The target is a polymerase nucleotidyl transferase domain-containing protein from a Candidatus Pacearchaeota archaeon.

Target sequence, possibly a single domain: MANPRYLTREGEPTVELLQKLARAKEVYFGNLDGFCAKWFVEKDLLSNIHQVHLVGSHSSISDWHNDTSDIDFCLVNPNSLPQDLFRYKRDILNPILCPQDQEKRRWIDLYFVRELYQILPRGIDLTSYWNNI

Starting design, a 75-residue minibinder: MSEEEKELKEKIEERLDKVEEMIEERAELKENPEEPKEFLQEMLEFIREEFDRGKILSYIRAQIEELVEWINQYL

This is the structural model for those sequences.
């Protein structure tokens, strides 16, 4: 059975999972203007998130029984450039969403790919929730 | 950890070492390599940090290959 903190028996996201998704979205877009201005990055290259998926151990019934891992969201953006994203993730997103002084289970980790096959494609498609929050 | 996962981690470690060598070798042949070399080494170190933190291995592999594309473009 799925981790009841994040997924219902029917596989729907719980309120707690959606709150984490909303925080991820808030942090991602809330810092984007400043980052793009500092590094001279075209904002449109990083703004257009085509898909969002719950990936990693919390997306699989067999893996969640050891609830020590972070929440993993995969953001799919076919137009992204890796060099722009690694600095954004390292310098801005990780310190806010994955702070070293907190337990890993409290982390929200964002994975950036151009195509979904670049990461294990198992997961829960959260794109409609992402778009409506 | 499964034997398949251990083997994949070993291959990733080997690939990271090879990519580090590639950056050094290409930079020695390039006119004015300092800025791109420094940037690419910065990307490599971030990928190593993500790998050491236990990030999803298929993602790590994809990030390494993106770095190789950038090495080919700038060095």
């Amino acid at each position: 059975m799925a981790n009841p903190r994040y997924l219902t028996r029917e596989g729907e996201p719980t309120v707690e999972l959606l709150q984490k998704l909303a925080r991820a979205k808030e942090v991602y877009f809330g810092n984007l203007d400043g980052f793009c201005a500092k590094w001279f990055v075209e904002k449109d290259l990083l703004s257009n998130i085509h898909q969002v998926h719950l990936v990693g151990s919390h997306s699989s019934i067999s893996d969640w029984h050891n609830d020590t891992s972070d929440i993993d969201f995969c953001l799919v953006n076919p137009n992204s450039l890796p060099q722009d994203l690694f600095r954004y993730k390292r310098d801005i997103l990780n310190p806010i969403l994955c702070p070293q002084d907190q337990e890993k289970r409290r982390w929200i980790d964002l994975y950036f790919v151009r195509e979904l096959y670049q990461i294990l494609p198992r997961g829960i498609d959260l794109t409609s929730y992402w778009n409506n929050i | 950890m499964s034997e398949e996962e251990k083997e994949l981690k070993e291959k990733i470690e080997e690939r990271l070492d090879k990519v580090e060598e590639m950056i050094e070798e290409r930079a020695e042949l390039k006119e004015n390599p300092e800025e791109p070399k420094e940037f690419l080494q910065e990307m490599l170190e971030f990928i190593r940090e993500e790998f050491d933190r236990g990030k999803i291995l298929s993602y790590i592999r994809a990030q390494i290959e993106e770095l190789v594309e950038w090495i080919n473009q700038y060095l």

The site spans a target helix bearing Phe86, Arg87, Lys89 and Arg90, a strand bearing Asp109 and Tyr111, and the stretch from Gln118 to Leu120. The binder meets it with helices 2 and 3 and the loop between them. All structures and binding outcomes here are computed predictions, with nothing measured in an experiment. Each step changes the best binder so far, called the reference.

Problem: Binder Glu42, in helix 2, rests against target Phe86 and Arg90 and forms salt bridges with Arg87 and Arg90. Is the design a worse binder after E42Y?

Solution: Yes, it is predicted to bind worse, so Glu42 stays. Tyrosine keeps only the packing against Arg90. Binder Glu49 picks up a salt bridge to that arginine, but this apparently cannot replace an acid that reaches both.

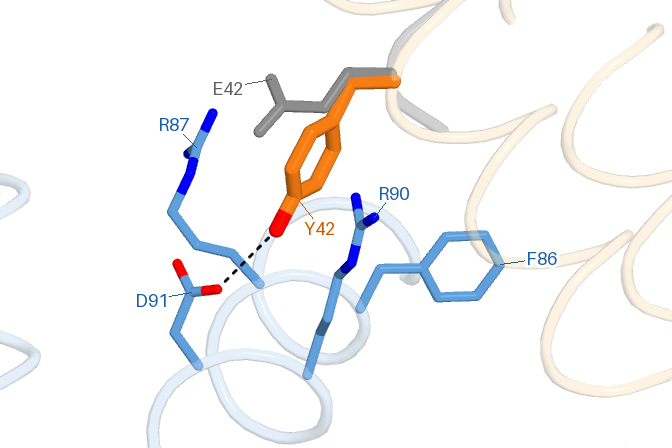
E42Y beside target Phe86, Arg87 and Arg90, with the old side chain gray, the new one orange and target residues blue. These views use one predicted model apiece and draw its polar contacts as dashes; the description keeps to bonds found in a majority of the models.

Problem: Binder Glu50, in helix 2, forms a salt bridge with target Lys89. With E50Q, would the complex be more or less stable?

Solution: Less stable, by prediction, and the change is dropped. Glutamine hydrogen-bonds to Lys89, but a neutral amide is probably a poorer partner for lysine than a carboxylate.

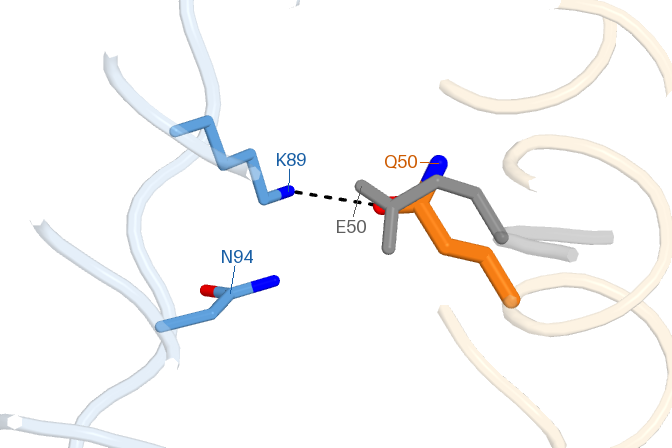
E50Q beside target Lys89 and Asn94.

Problem: Binder Phe46, in helix 2, nestles against target Phe86, Lys89 and Arg90. How does F46H alter recognition of the target?

Solution: Predicted recognition worsens, and Phe46 stays. Histidine touches only Phe86. The smaller, more polar ring seems less suited to covering the hydrocarbon stems of lysine and arginine.

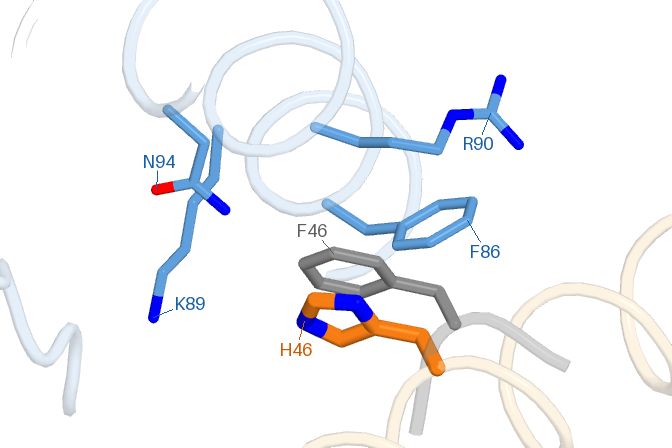
F46H with target Phe86, Lys89 and Arg90.

Problem: F46L puts a branched aliphatic group in place of the same ring, which lies against target Phe86, Lys89 and Arg90. Is this variant worth ordering over the reference?

Solution: No, predicted binding drops sharply. The binder cannot be placed reliably on the target. Together with histidine, this suggests that the position needs both a broad ring and nonpolar character.

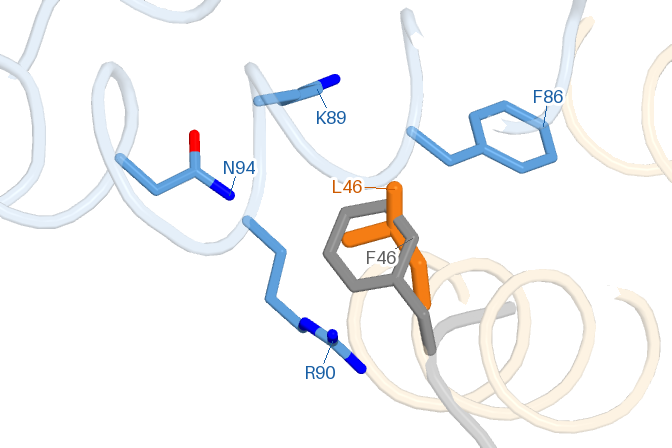
F46L with target Phe86, Lys89 and Arg90.

Problem: Binder Glu42 pairs with target Arg87 and Arg90, binder Glu50 pairs with target Lys89, and binder Ala62 in helix 3 touches target Gln118. Does E42T+E50Y+A62F weaken binding?

Solution: Yes, predicted binding is far weaker, and none of the changes is kept. No dependable bound arrangement emerges. Removing two acids that face a basic patch is a plausible cause, though no single change can be blamed.

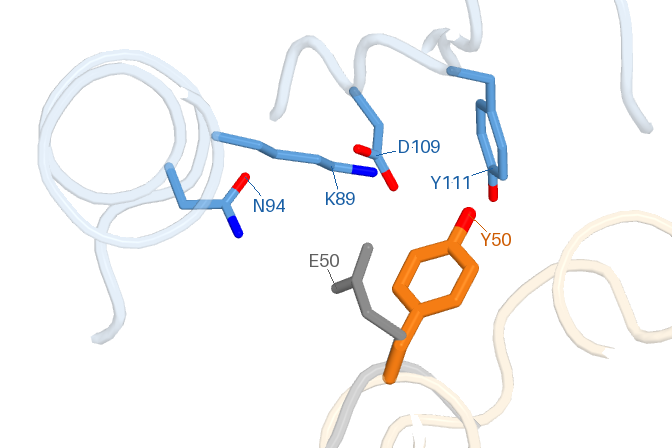
E50Y, laid onto the earlier design's pose, near target Lys89, Asn94, Asp109 and Tyr111.

Problem: Binder Glu69, in helix 3, only grazes target Arg114. True or false: E69D makes a weaker binder?

Solution: False; predicted binding hardly shifts, and the reference stands. The shorter aspartate has no lasting target contact, so the original touch probably contributes little.

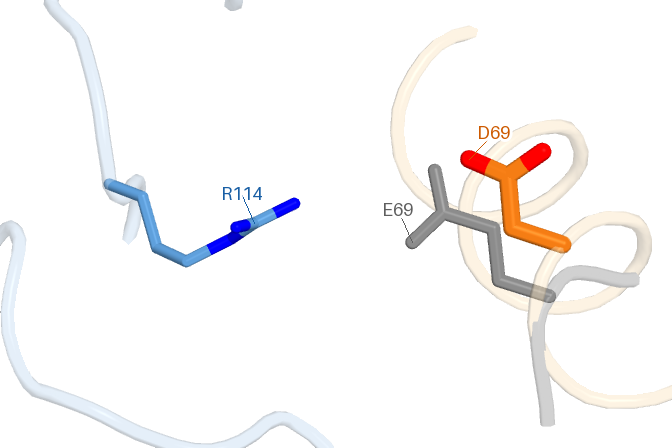
E69D near target Arg114.

Problem: Binder Ile56, in the loop, lies against target Tyr111 and Ile119, and its backbone hydrogen-bonds to Tyr111. Is the binder worse after I56A?

Solution: Yes, it is predicted to bind far worse, so Ile56 stays. The binder finds no clear position on the target. A lone methyl group probably leaves this hydrophobic patch unfilled.

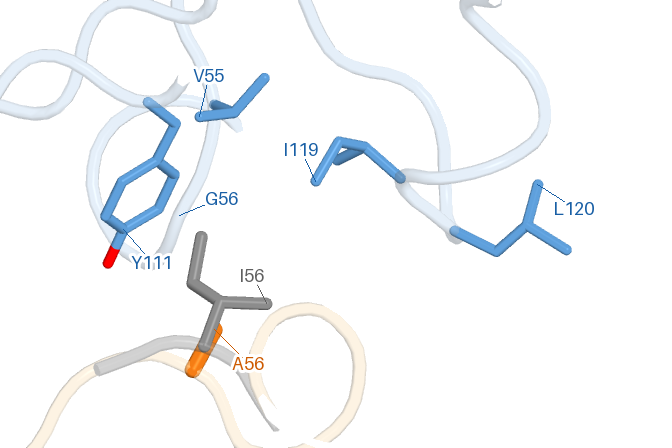
I56A with target Val55, Tyr111 and Ile119.

Problem: Binder Glu66, in helix 3, touches target Pro82, forms a salt bridge with Arg114 and hydrogen-bonds to Gln118. Would E66Q make the complex more or less stable?

Solution: More stable in the prediction, and this variant becomes the reference. Gln66 has no persistent contact with the target, while binder Tyr74 gains a hydrogen bond to target Gln83. Helix 3 may settle differently, but the contacts do not clearly explain the gain.

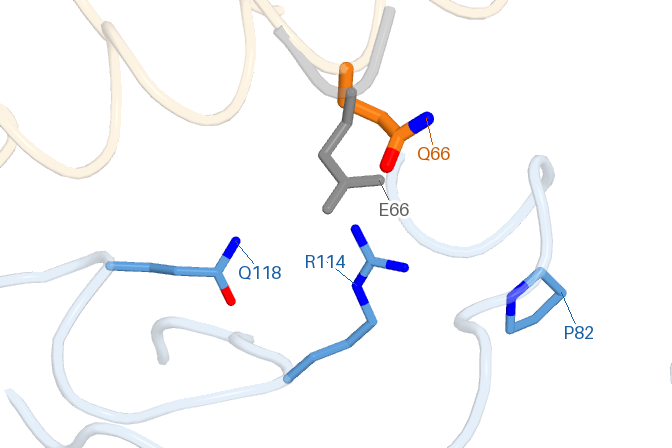
E66Q with target Pro82, Arg114 and Gln118.

Problem: With Gln66 now in the binder, E50Q again neutralizes the acid that pairs with target Lys89. How does recognition change?

Solution: Predicted recognition worsens greatly, so Glu50 remains. The binder's placement is too uncertain to read contacts from, but the result again suggests that the charge matters.

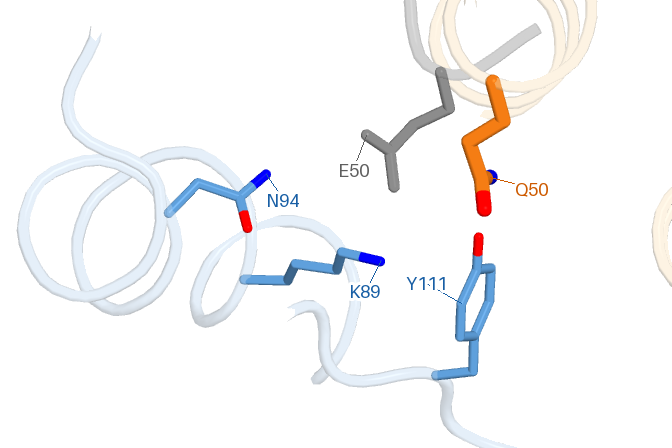
E50Q near target Lys89, Asn94 and Tyr111.

Problem: Binder Ile56 now sits against target Val55, Tyr111 and Ile119, keeping its backbone hydrogen bond to Tyr111. Would an order of the I56F variant bring a better or worse binder?

Solution: A far worse one, by prediction, and Ile56 is retained. The ring touches target Val55, Gly56, Asp72 and Tyr111 but loses Ile119 and the backbone bond. Where alanine seems too small, phenylalanine may be bulky enough to displace the loop.

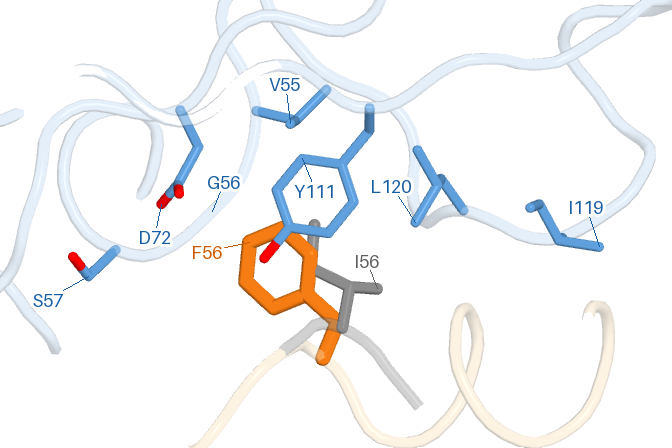
I56F among target Val55, Gly56, Asp72, Tyr111 and Ile119.

Problem: Binder Met43, in helix 2, touches target Phe86; binder Phe46 covers target Phe86, Lys89 and Arg90; and binder Ile56 meets target Val55, Tyr111 and Ile119. Does M43N+F46L+I56L weaken binding?

Solution: Yes, predicted binding falls steeply, and all three changes are discarded. The modelled complex is unreliable. F46L was very harmful alone and could account for this, leaving the effects of the other two unknown.

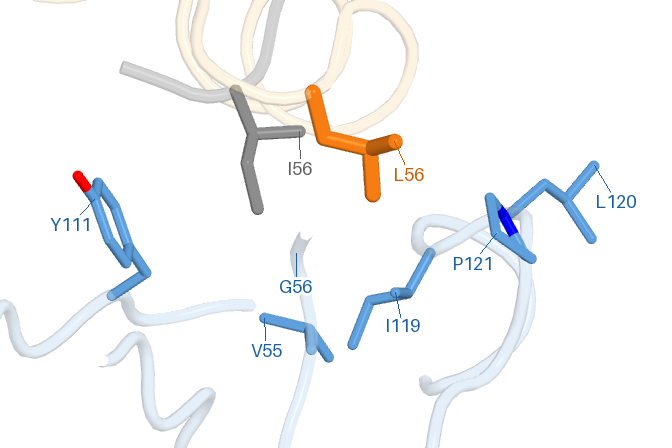
I56L near target Val55, Tyr111 and Ile119.

Problem: Binder Met43 leans on target Phe86. True or false: M43F makes a weaker binder?

Solution: False, it is predicted to bind more strongly and becomes the reference. Phe43 also meets Phe86, and binder Lys55 gains a hydrogen bond to target Asn94. A rigid ring probably fits its aromatic neighbour better than flexible methionine does.

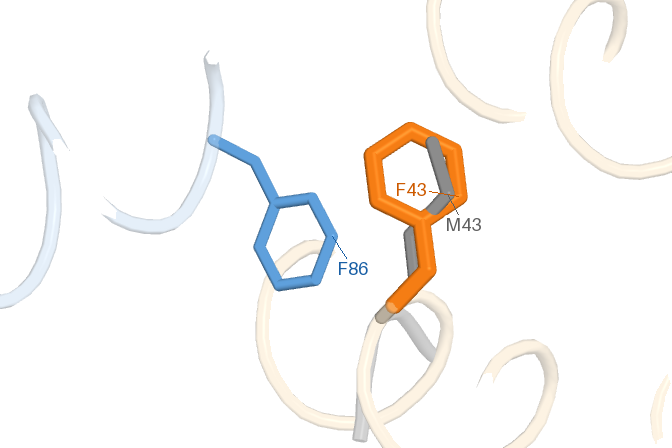
M43F beside target Phe86.

Problem: Binder Lys18, in helix 1, has no regular target contact. In helix 3, Ala62 brushes target Gln118, and Tyr74 touches and hydrogen-bonds to target Gln83. Is the binder worse after K18E+A62L+Y74K?

Solution: No, it is predicted to bind better, and all three changes enter the reference. Leu62 packs against Gln118, Lys74 keeps a hydrogen bond to Gln83, and Glu18 stays out of the interface. Binder Phe39 also gains contact with target Arg87. Leucine's extra reach may help, but the credit cannot be divided.

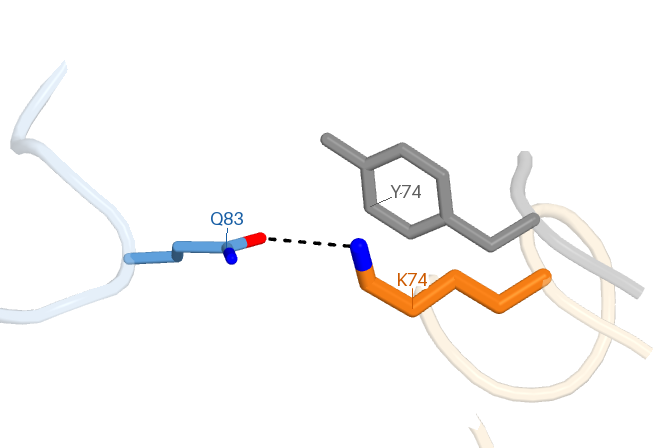
Y74K beside target Gln83.

Problem: Binder Tyr59, in helix 3, lies against target Tyr111. With Y59V, would the complex be more or less stable?

Solution: Much less stable, as computed, so Tyr59 stays. Valine still touches Tyr111, but binder Ile56 loses target Ile119, and binder Lys74 loses its bond to target Gln83. The large ring may help seat both the loop and helix 3.

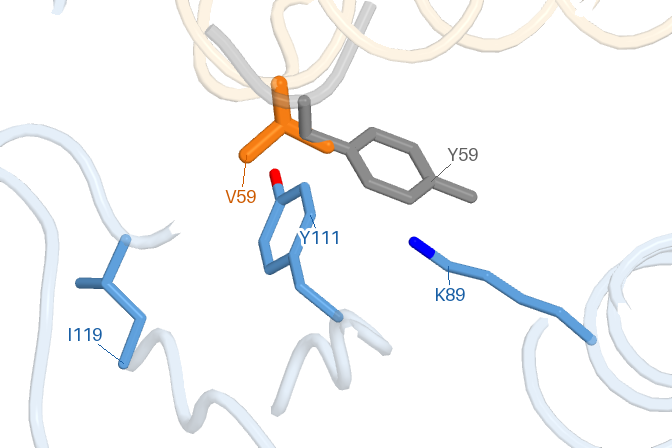
Y59V with target Lys89, Tyr111 and Ile119.

Problem: Binder Glu50 now hydrogen-bonds to target Asn94 as well as pairing with Lys89. How does E50Q alter recognition in this setting?

Solution: Predicted recognition worsens, and the acid is kept. Glutamine only skims Lys89, while binder Arg53 and Gly54 lose contacts with target Cys98, Trp107 and Lys104. The negative charge appears useful in each background tried.

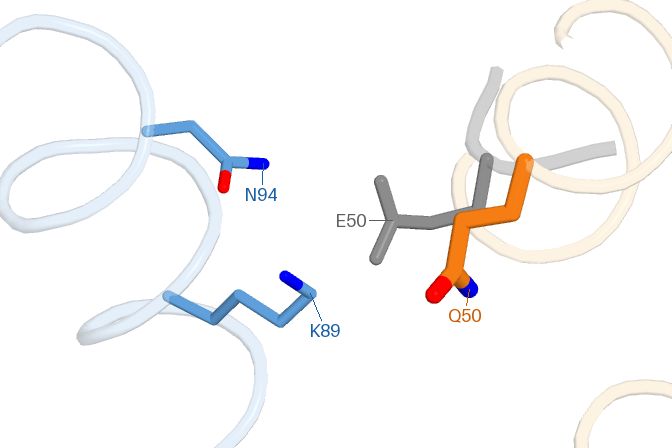
E50Q with target Lys89 and Asn94.

Problem: Binder Lys55, in the loop, forms a salt bridge with target Asp109, hydrogen-bonds to Asn94 and lies along Tyr111, close to the like-charged Lys89. Is K55P worth ordering over the reference?

Solution: No, predicted binding drops sharply. Proline keeps only the Tyr111 contact, and neighbouring binder residues lose contacts too. It cannot make lysine's polar bonds, and its constrained backbone may distort the loop.

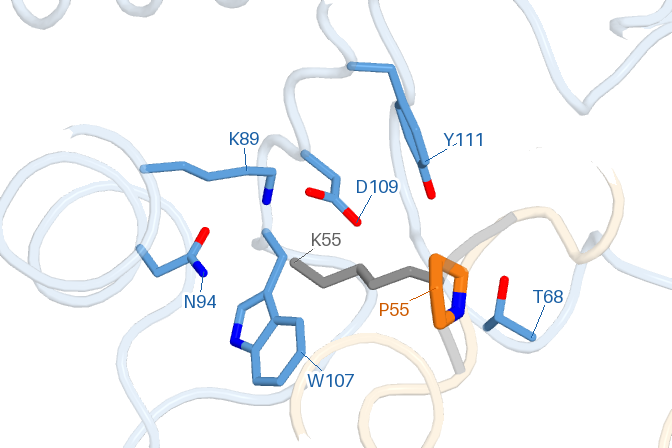
K55P among target Lys89, Asn94, Asp109 and Tyr111.

Problem: Binder Phe43 rests on target Phe86. Does F43M, a return to the starting residue, weaken binding?

Solution: Yes, predicted binding is far weaker, so Phe43 stays. Methionine still reaches Phe86, but binder Lys74 loses its bond to target Gln83. Swaps in both directions point to a preference for the ring.

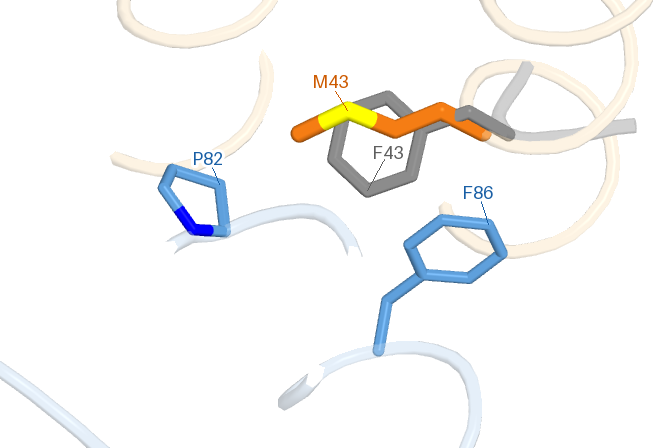
F43M near target Pro82 and Phe86.

Problem: Binder Lys74, near the end of helix 3, hydrogen-bonds to target Gln83. True or false: K74E makes a weaker binder?

Solution: True, predicted binding weakens, and Lys74 remains. Glutamate only grazes Gln83. Tyrosine and lysine can both donate a hydrogen bond, which may be what this spot requires.

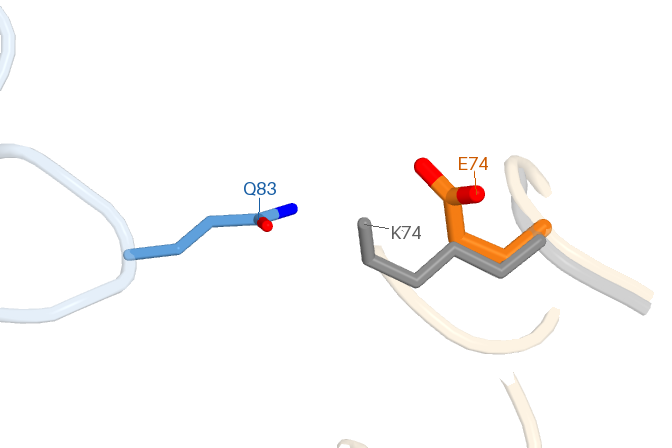
K74E beside target Gln83.

The best design overall carries K18E+M43F+A62L+E66Q+Y74K. It is predicted to bind far better than the start, with a confidently modelled interface.

Final design: MSEEEKELKEKIEERLDEVEEMIEERAELKENPEEPKEFLQEFLEFIREEFDRGKILSYIRLQIEQLVEWINQKL

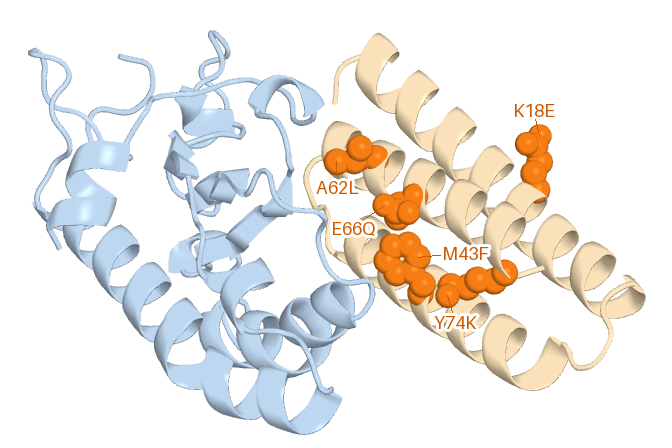
The final complex, with the target pale blue, the binder pale orange and side chains that differ from the start as orange spheres.

Along binder helix 2, the predictions favor phenylalanines at 43 and 46 against target Phe86, flanked by glutamates at 42 and 50 that pair with target Arg87, Arg90 and Lys89. In the binder's loop, they favor Lys55 for target Asp109 and the medium-sized, hydrophobic Ile56 for target Tyr111 and Ile119. In helix 3, they favor aromatic Tyr59, neutral glutamine over glutamate at 66, and a hydrogen-bond donor at 74. Leu62 and Glu18 belong to the best design but are never tested alone.

The changes to avoid, by these predictions, are removing the acids at binder positions 42 and 50, putting smaller side chains at 43, 46 or 59, shrinking or enlarging Ile56, and placing proline at 55 or glutamate at 74.